Interviewer: The target is DNA-deoxyinosine glycosylase from Helicobacter: MLLHPFAPSTIDRDSKVLILGSFPSVASREMGFYYAHPQNRFWKVLGALFDDEAIYLKSTKPSEEQYRQHITAQKAFLQSHSIVLWDIVQACEIQGSSDSSLKNIAFNDIFALLHISKICAIFLNGTKATTLFQQYCKNLAFPLKIQACLHYKILTPTQSLALKFTREIRIFSLPSTSPANAKYSLDSLIDSWCILLDFCG

The starting nanobody, numbered sequentially along its chain, is: QVKLQESGGGLVQPGGSLRLSCASSVPVSSLNFVGWYRQAPGKQRELVAGIFSTGGTIYADSVKGRFTISRDDAKNTVFLQMNSLTTEDTAVYYCNALIDYTPLYEDYWGQGTQVTVSS

Predicted starting complex, target first:
């Protein structure tokens, strides 16, 4: 049984956006921050969207000092743009970094995080994250159907979710930034993820 | 009905430490989230640190590395260890707990405990 090794990234009263993956990769768990695998395109996508070259690795074999410098820049980036990173899975059994090997899943309390914050948009990084989020909601007697990849469900405060939140929560399913998602080039990921700019400062 | 009682505040010099306690009238393991918030004079109340029922923690950037939240289920108490205090940490500190009475979260608040950091 592996536990999620770290908290949501920085949260404050001005946080607007939550980005959720399923569970951190081996590289992310070893480096202590989100999406640390050199081949994961997450930081390259965000770097392109926000014109920030400091947040992504340019080397396929980065030194530990290069990782630390990028993590520092990534944390500053998230705070400046009101973005929170977390994952849906709190505890699971997993082999390596394969999302398909996830078993015996316990969920992080996403709705409690939404309740204590002003987050108004959720971006699900990939199909597995989307499926897991739907299962999480179903377990709380609030089933949602969210179509993956460029499809999304807008939750309004007039639904049963409004009983837990006093604001609209918009939810988007986006194509995975993982290198395992061979269907998407870096450029097509950037195009798919550009909707993020509508919610970030 | 959940009742929360804070303790451990007081006067401390810069660089000093304090440990705040939030005692709960119900098992802390049954609370979905317990948070420490603070409010300085003329400021809005802000989240300082929190702990989820699953054991995950969150911290405000201004306290990360200096403050530690922990939970003792046997004592029904959540602690906030505050190290390396500065005058900017001066505030009334409040304990908050969430409990899910489906479909609603209910918030419970303590009375607050004053922390003053001054030379």
């Amino acid at each position: 049984m592996l536990l999620h090794p770290f908290a949501p990234s920085t949260i404050d009263r001005d946080s607007k956006v939550l980005i959720l993956g399923s569970f951190p990769s081996v590289a992310s768990r070893e480096m202590g921050f989100y999406y640390a695998h050199p081949q994961n395109r997450f930081w390259k996508v965000l770097g392109a969207l926000f014109d920030d070259e400091a947040i992504y690795l340019k080397s396929t074999k980065p030194s530990e000092e290069q990782y630390r410098q990028h993590i520092t820049a990534q944390k500053a980036f998230l705070q400046s743009h009101s973005i929170v990173l977390w994952d849906i899975v709190q505890a699971c059994e997993i082999q390596g970094s394969s999302d398909s090997s996830l078993k015996n899943i316990a969920f992080n309390d996403i709705f409690a995080l939404l309740h204590i914050s002003k987050i108004c948009a959720i971006f699900l990084n990939g199909t597995k994250a989307t499926t897991l989020f739907q299962q999480y909601c179903k377990n709380l007697a609030f089933p949602l159907k969210i179509q993956a990849c460029l499809h999304y469900k807008i939750l309004t405060p007039t639904q049963s979710l409004a009983l837990k939140f006093t604001r609209e929560i918009r939810i988007f399913s986006l194509p995975s930034t993982s290198p395992a998602n061979a269907k998407y080039s870096l450029d097509s990921l950037i195009d798919s993820w550009c909707i993020l700019l509508d919610f970030c400062g | 009905q959940v009742k929360l009682q804070e303790s451990g505040g007081g006067l401390v010099q810069p660089g000093g430490s304090l440990r705040l306690s939030c005692a709960s009238s119900v098992p802390v393991s049954s609370l979905n989230f317990v948070g420490w918030y603070r409010q300085a004079p003329g400021k809005q109340r802000e989240l300082v640190a929190g702990i989820f029922s699953t054991g995950g923690t969150i911290y405000a950037d201004s306290v990360k590395g200096r403050f530690t939240i922990s939970r003792d289920d046997a004592k029904n108490t959540v602690f906030l260890q505050m190290n390396s205090l500065t005058t900017e940490d001066t505030a009334v500190y409040y304990c908050n707990a969430l409990i899910d009475y489906t479909p609603l979260y209910e918030d419970y608040w303590g009375q607050g405990t004053q922390v003053t950091v001054s030379s």

Designer: All structures and binding effects here come from computer prediction, not laboratory measurement.

Interviewer: What does L104K do in the binder's CDR3?

Designer: It is expected to hurt badly. Leucine rests against target L163, whereas the lysine mutant cannot be docked reliably. A charged side chain probably suits that greasy neighbour poorly.

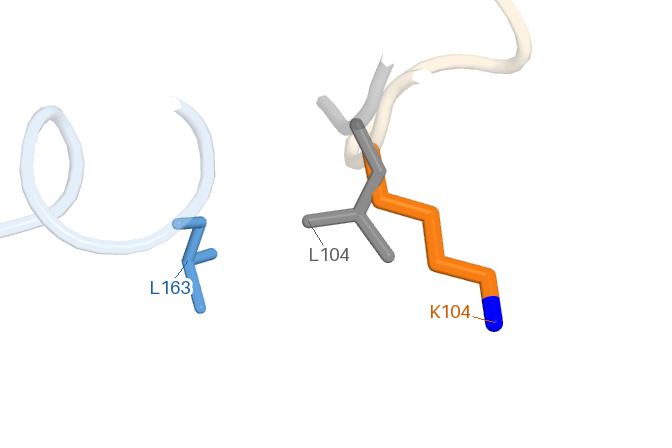
L104K overlaid on the earlier pose near L163, with the old side chain gray, the new orange and target residues blue. In every panel, a dashed line is a polar contact in that particular model; the description keeps to bonds found in a majority of the models.

Interviewer: And P103E/Y105W, in the same loop?

Designer: That mutant ranks far lower. P103 only grazes the target, but Y105 hydrogen-bonds to target D109 and the A112 backbone while touching F111, H115 and K164. No dependable pose remains. Tryptophan may fit badly there, though the glutamate could also be responsible.

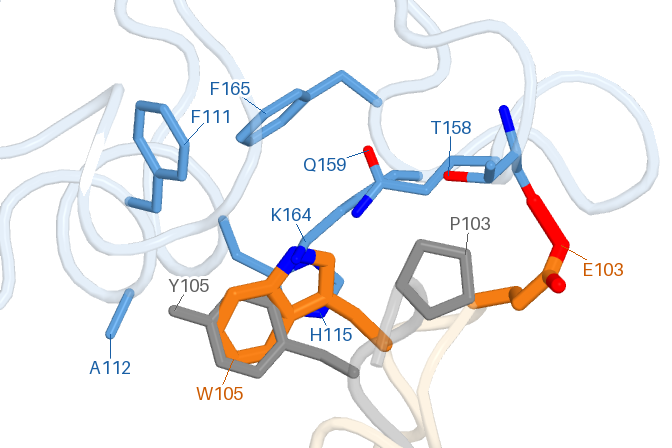
P103E/Y105W with target F111, A112, H115 and K164.

Interviewer: What about F52R/L98W/P103R?

Designer: It is much less likely to bind, by the model, and its placement is uncertain. F52 in CDR2 normally covers target W86, A112 and L113, and L98 in CDR3 meets target H115. Charge or bulk could disturb those contacts, but no single replacement can be blamed.

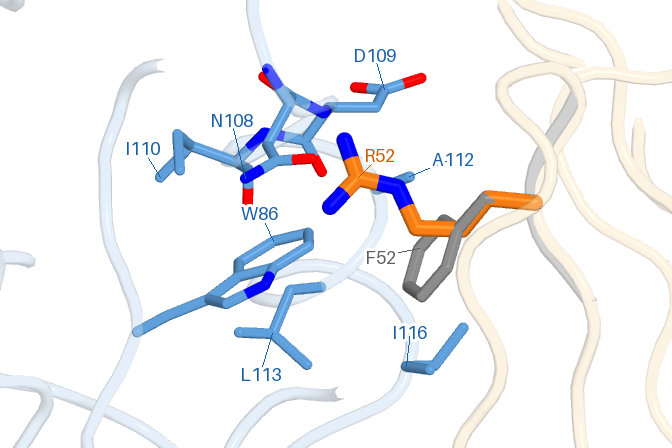
F52R overlaid on the earlier pose near target W86, A112 and L113.

Interviewer: How does Y101R fare in CDR3?

Designer: It is expected to enhance affinity greatly and becomes the incumbent. Neither side chain touches the target consistently, and binder N32 and Y105 actually lose their hydrogen bonds to target D109. The contacts do not explain the gain.

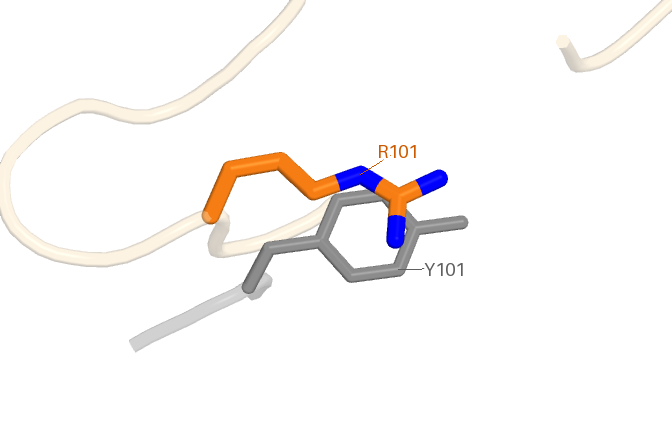
Y101R, with no target residue close enough to draw.

Interviewer: What happens with F52G?

Designer: The model expects it to reduce affinity sharply. Glycine removes the ring lying against target W86 and A112, and no trustworthy pose survives. With this the only replacement, the ring looks like a hydrophobic anchor.

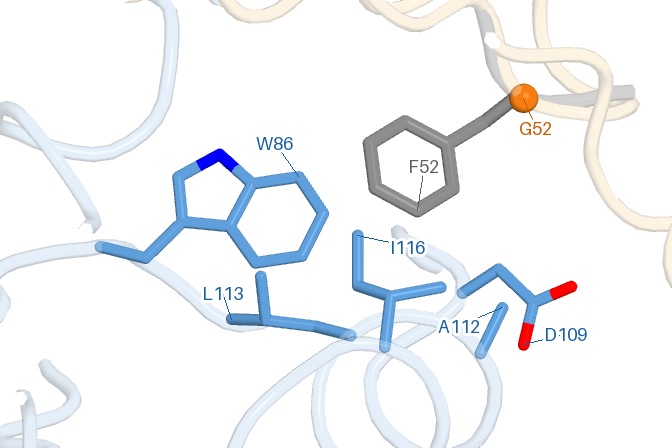
F52G overlaid on the earlier pose near target W86, A112 and L113.

Interviewer: And T102R/P103G in CDR3?

Designer: The pair ranks lower. Neither residue at 102 finds a steady partner, and glycine keeps proline's backbone hydrogen bond to target K164. However, binder L98 loses target A112 and binder L104 loses K164, suggesting that the loop settles differently.

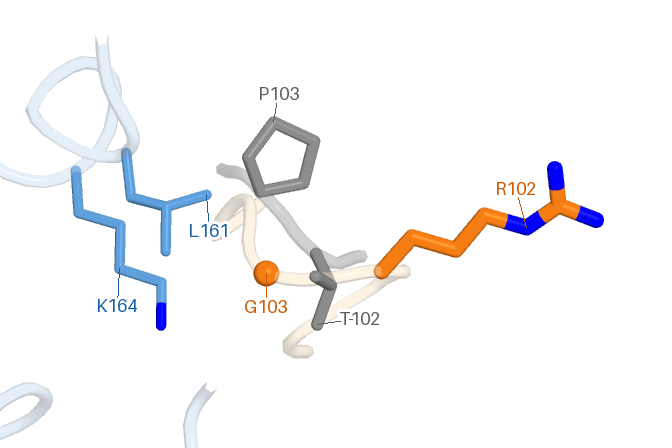
T102R/P103G near target L161 and K164, with the old binder overlaid on the new pose.

Interviewer: What does L104M/Y105R do?

Designer: It is expected to hurt severely. Methionine gives up leucine's contact with target K164 and just brushes A162. Arginine forms a salt bridge with target D109 but abandons tyrosine's contacts with F111, H115, K164 and F165. Binder D100 also loses its salt bridge to K164. The new charge pair apparently cannot repay these losses.

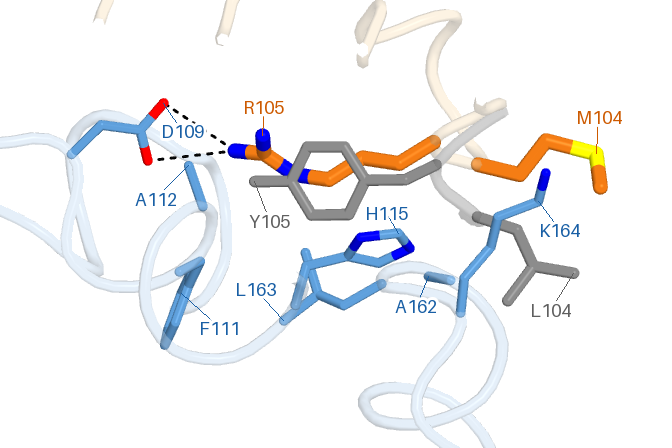
L104M/Y105R with target D109, F111, H115, A162 and K164.

Interviewer: What about G56S/T102R?

Designer: This mutant is more likely to bind, by the model, and takes over as incumbent. Both positions previously lacked steady contacts. Serine in CDR2 now skims target W86, Q90 and N108, while arginine lies against target L140. Binder N32 regains its hydrogen bond to D109. Either replacement, or their combination, could account for the gain.

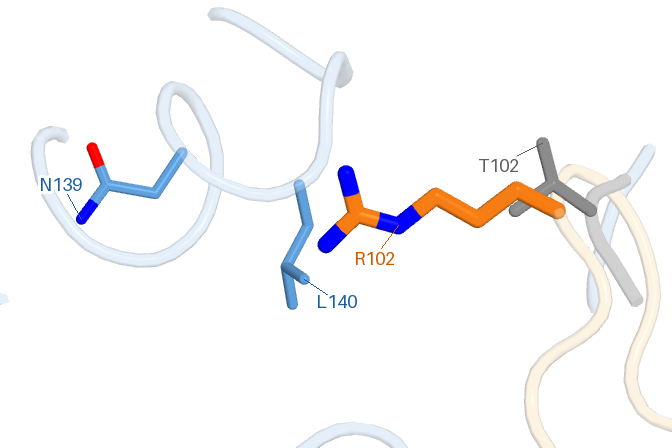
T102R beside target N139 and L140.

Interviewer: And D100I/P103G/Y105L, all in CDR3?

Designer: It ranks about level, so the incumbent stays. Isoleucine trades the salt bridge with target K164 for nonpolar contact with F111, A112 and L140. Glycine's backbone bonds to L140 instead of K164. Leucine keeps H115 and K164 but loses tyrosine's contact with F111. Gains and losses may cancel.

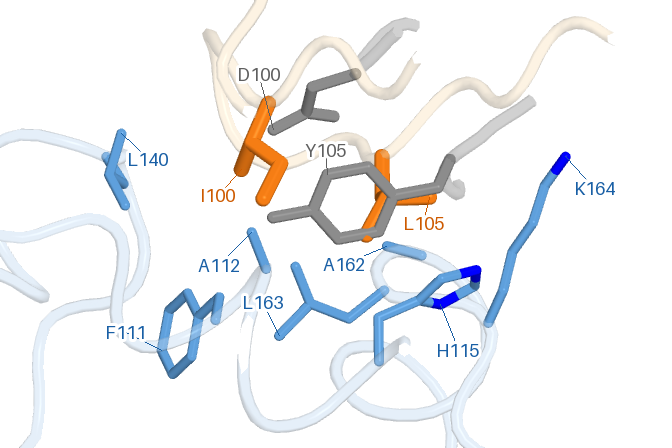
D100I and Y105L with target F111, A112, H115, L140 and K164.

Interviewer: How does T54G/D100I/P103G compare?

Designer: It is expected to help, and is the new incumbent. Isoleucine again leaves target K164 for F111, A112 and L140, a hydrophobic patch that suits it, while G103 lightly touches L140 and A141. In CDR2, glycine gives up most of threonine's contact with target Q90, but binder S53 now hydrogen-bonds to Q90, and F52 reaches target P8 and D109. Removing the threonine side chain may let CDR2 sit closer, although no replacement is isolated.

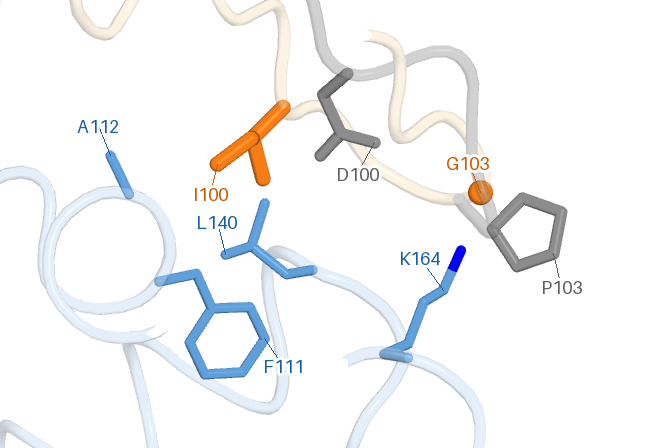
D100I and P103G with target F111, A112, L140 and K164.

Interviewer: What about N32S/F33I in CDR1?

Designer: Together they are expected to reduce affinity. Isoleucine keeps phenylalanine's contact with target I116 and adds A112. The shorter serine still touches target D109 but loses asparagine's hydrogen bond, and binder S53 loses its backbone bond to D109 too. Weaker polar support around that carboxylate is a plausible cause.

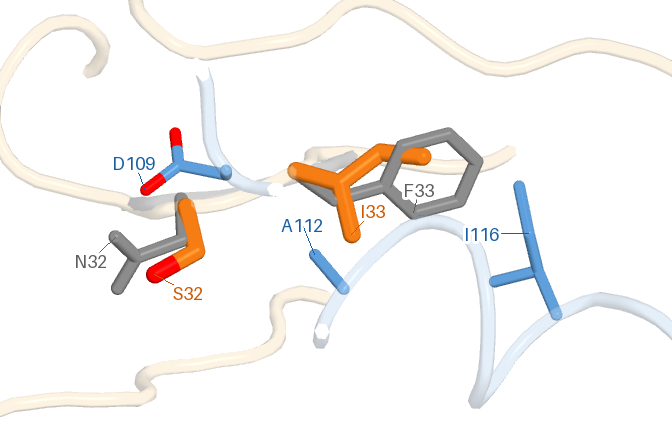
N32S/F33I with target D109, A112 and I116.

Interviewer: And the reversion R102T?

Designer: The ranking is essentially unchanged, and the incumbent stands. Threonine keeps the hydrogen bond to the backbone of target N139 while losing arginine's contacts with L140 and A141. Those seem dispensable in this setting.

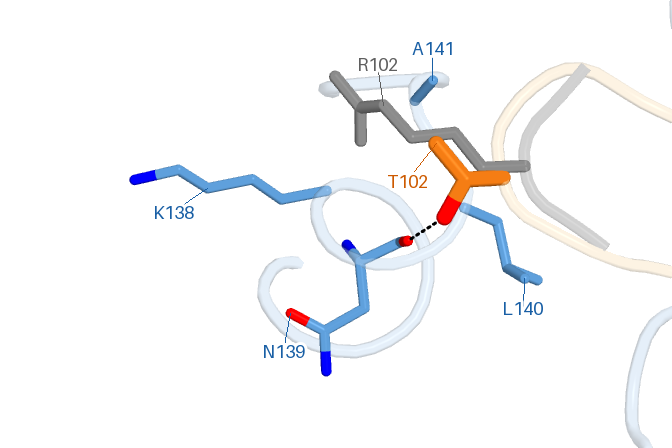
R102T near target N139, L140 and A141.

Interviewer: What does I58V/Y59L do in CDR2?

Designer: No real change is expected, so it is not kept. Valine touches target P8 and I11 as isoleucine does, and leucine, like tyrosine, only grazes I11. A slightly smaller hydrophobic side chain seems sufficient at 58.

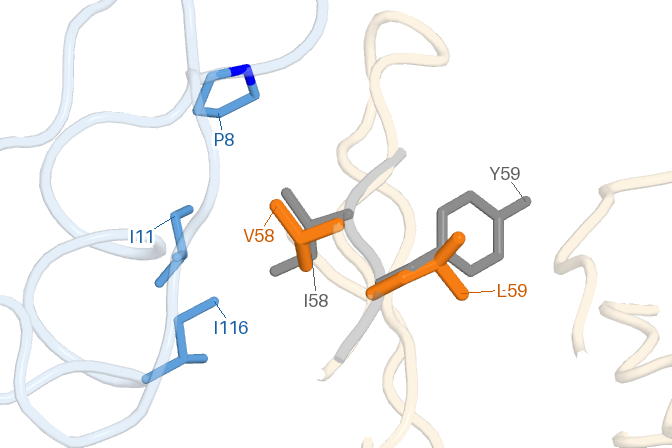
I58V/Y59L with target P8, I11 and I116.

Interviewer: And R102P/Y105L?

Designer: It is about as likely to bind as the incumbent, by the model, and is set aside. Proline loses the hydrogen bond to target N139 but still meets L140. Leucine loses tyrosine's hydrogen bond to target H115 yet stays against it, exchanges K164 for L163, and makes a backbone bond with A162. An aromatic ring appears optional here.

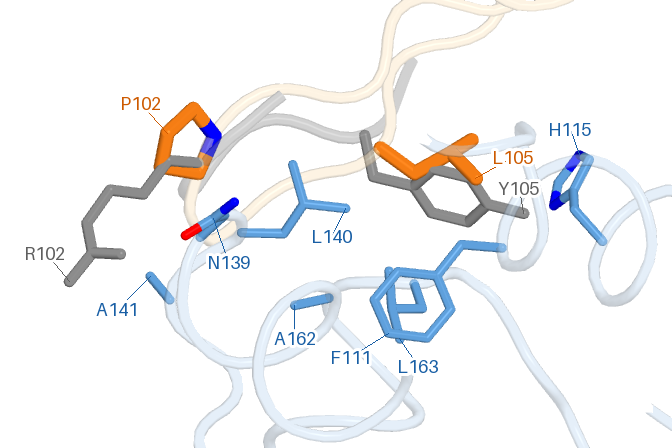
R102P/Y105L with target H115, N139, L140, A162 and L163.

Interviewer: What about F52E/D107L?

Designer: It ranks far lower, with no credible docking. D107 in CDR3 has no steady contact by now, whereas F52 sits among target P8, W86, D109, A112, L113 and I116. Glutamate is the likelier culprit, bringing negative charge into a mostly hydrophobic site beside D109.

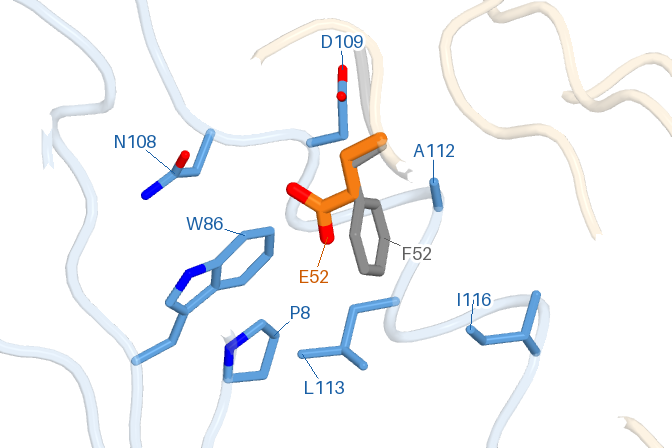
F52E overlaid on the earlier pose near target P8, W86, D109 and L113.

Interviewer: How does Y59F fare?

Designer: It is expected neither to help nor to hurt, leaving the incumbent in place. Tyrosine's faint contact with target I11 disappears, so the hydroxyl probably contributes little.

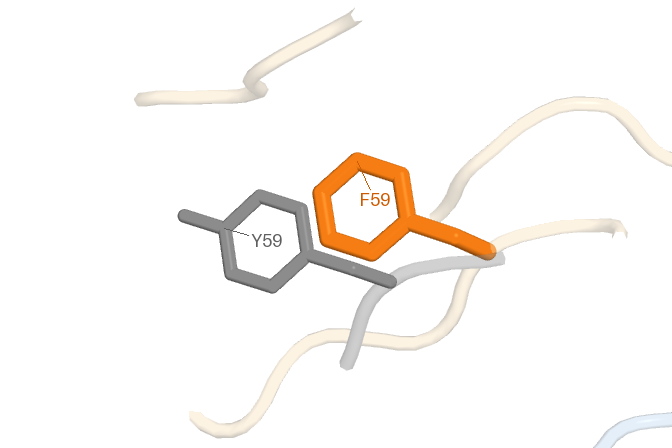
Y59F, with no target residue near enough to show.

Interviewer: And S56Y?

Designer: It ranks much the same and is not adopted. Serine touches target A7, while tyrosine also reaches H4, F6, W86 and Q90 and bonds to the H4 backbone. Meanwhile, binder F52 loses target D109, S53 loses its bond to Q90, and I58 loses P8. The ring may gain its contacts at its neighbours' expense.

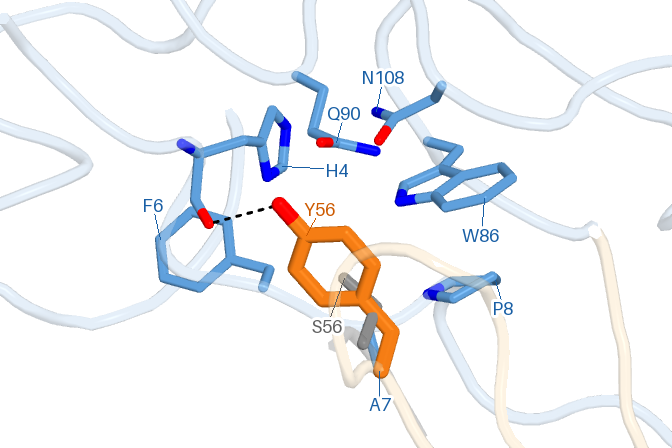
S56Y with target H4, F6, A7, W86 and Q90.

Interviewer: What does G54D do?

Designer: It is expected to reduce affinity steeply. Glycine lies just within reach of target Q90 and D109, and the aspartate mutant cannot be placed with confidence. Repulsion from D109 is plausible, as is crowding, although the earlier threonine was accommodated.

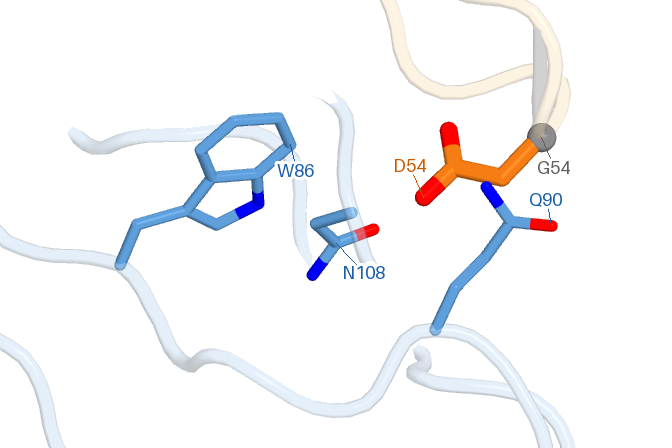
G54D overlaid on the earlier pose near target W86, Q90 and N108.

Interviewer: Which design comes out best?

Designer: The one carrying T54G/G56S/D100I/Y101R/T102R/P103G. It ranks far above the start and has a confidently predicted interface. Its sequence is: QVKLQESGGGLVQPGGSLRLSCASSVPVSSLNFVGWYRQAPGKQRELVAGIFSGGSTIYADSVKGRFTISRDDAKNTVFLQMNSLTTEDTAVYYCNALIIRRGLYEDYWGQGTQVTVSS

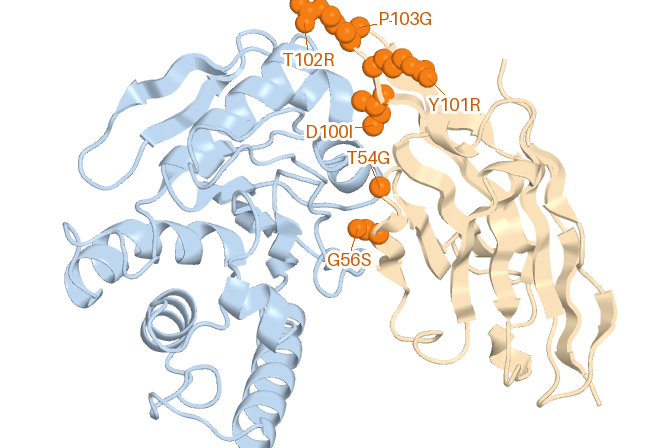
The final complex, with the target pale blue, the binder pale orange and side chains that differ from the start as orange spheres.

Interviewer: What does this target want from a binder?

Designer: The predictions favor hydrophobic cover for the target helix bearing F111, A112, L113, H115 and I116. Binder F52 is the clearest anchor, spanning that helix, W86 and P8, with support from F33, L98 and I58. Isoleucine at 100 fits the F111/L140 patch, though it never appears as a lone replacement, and tyrosine or leucine at 105 covers H115. Around target D109 and Q90, the favored design has neutral hydrogen-bonding groups at binder N32 and S53, with glycine at 54. Arginine at 101 is strongly favored, without a contact to explain it.

Binder positions 56, 59 and 102 look tolerant. The predictions argue against removing the ring at 52, placing acid at 54, or putting lysine at 104 in the starting loop. Mutants with charge at 52, or arginine or tryptophan at 105, also rank far lower, though always with other replacements present.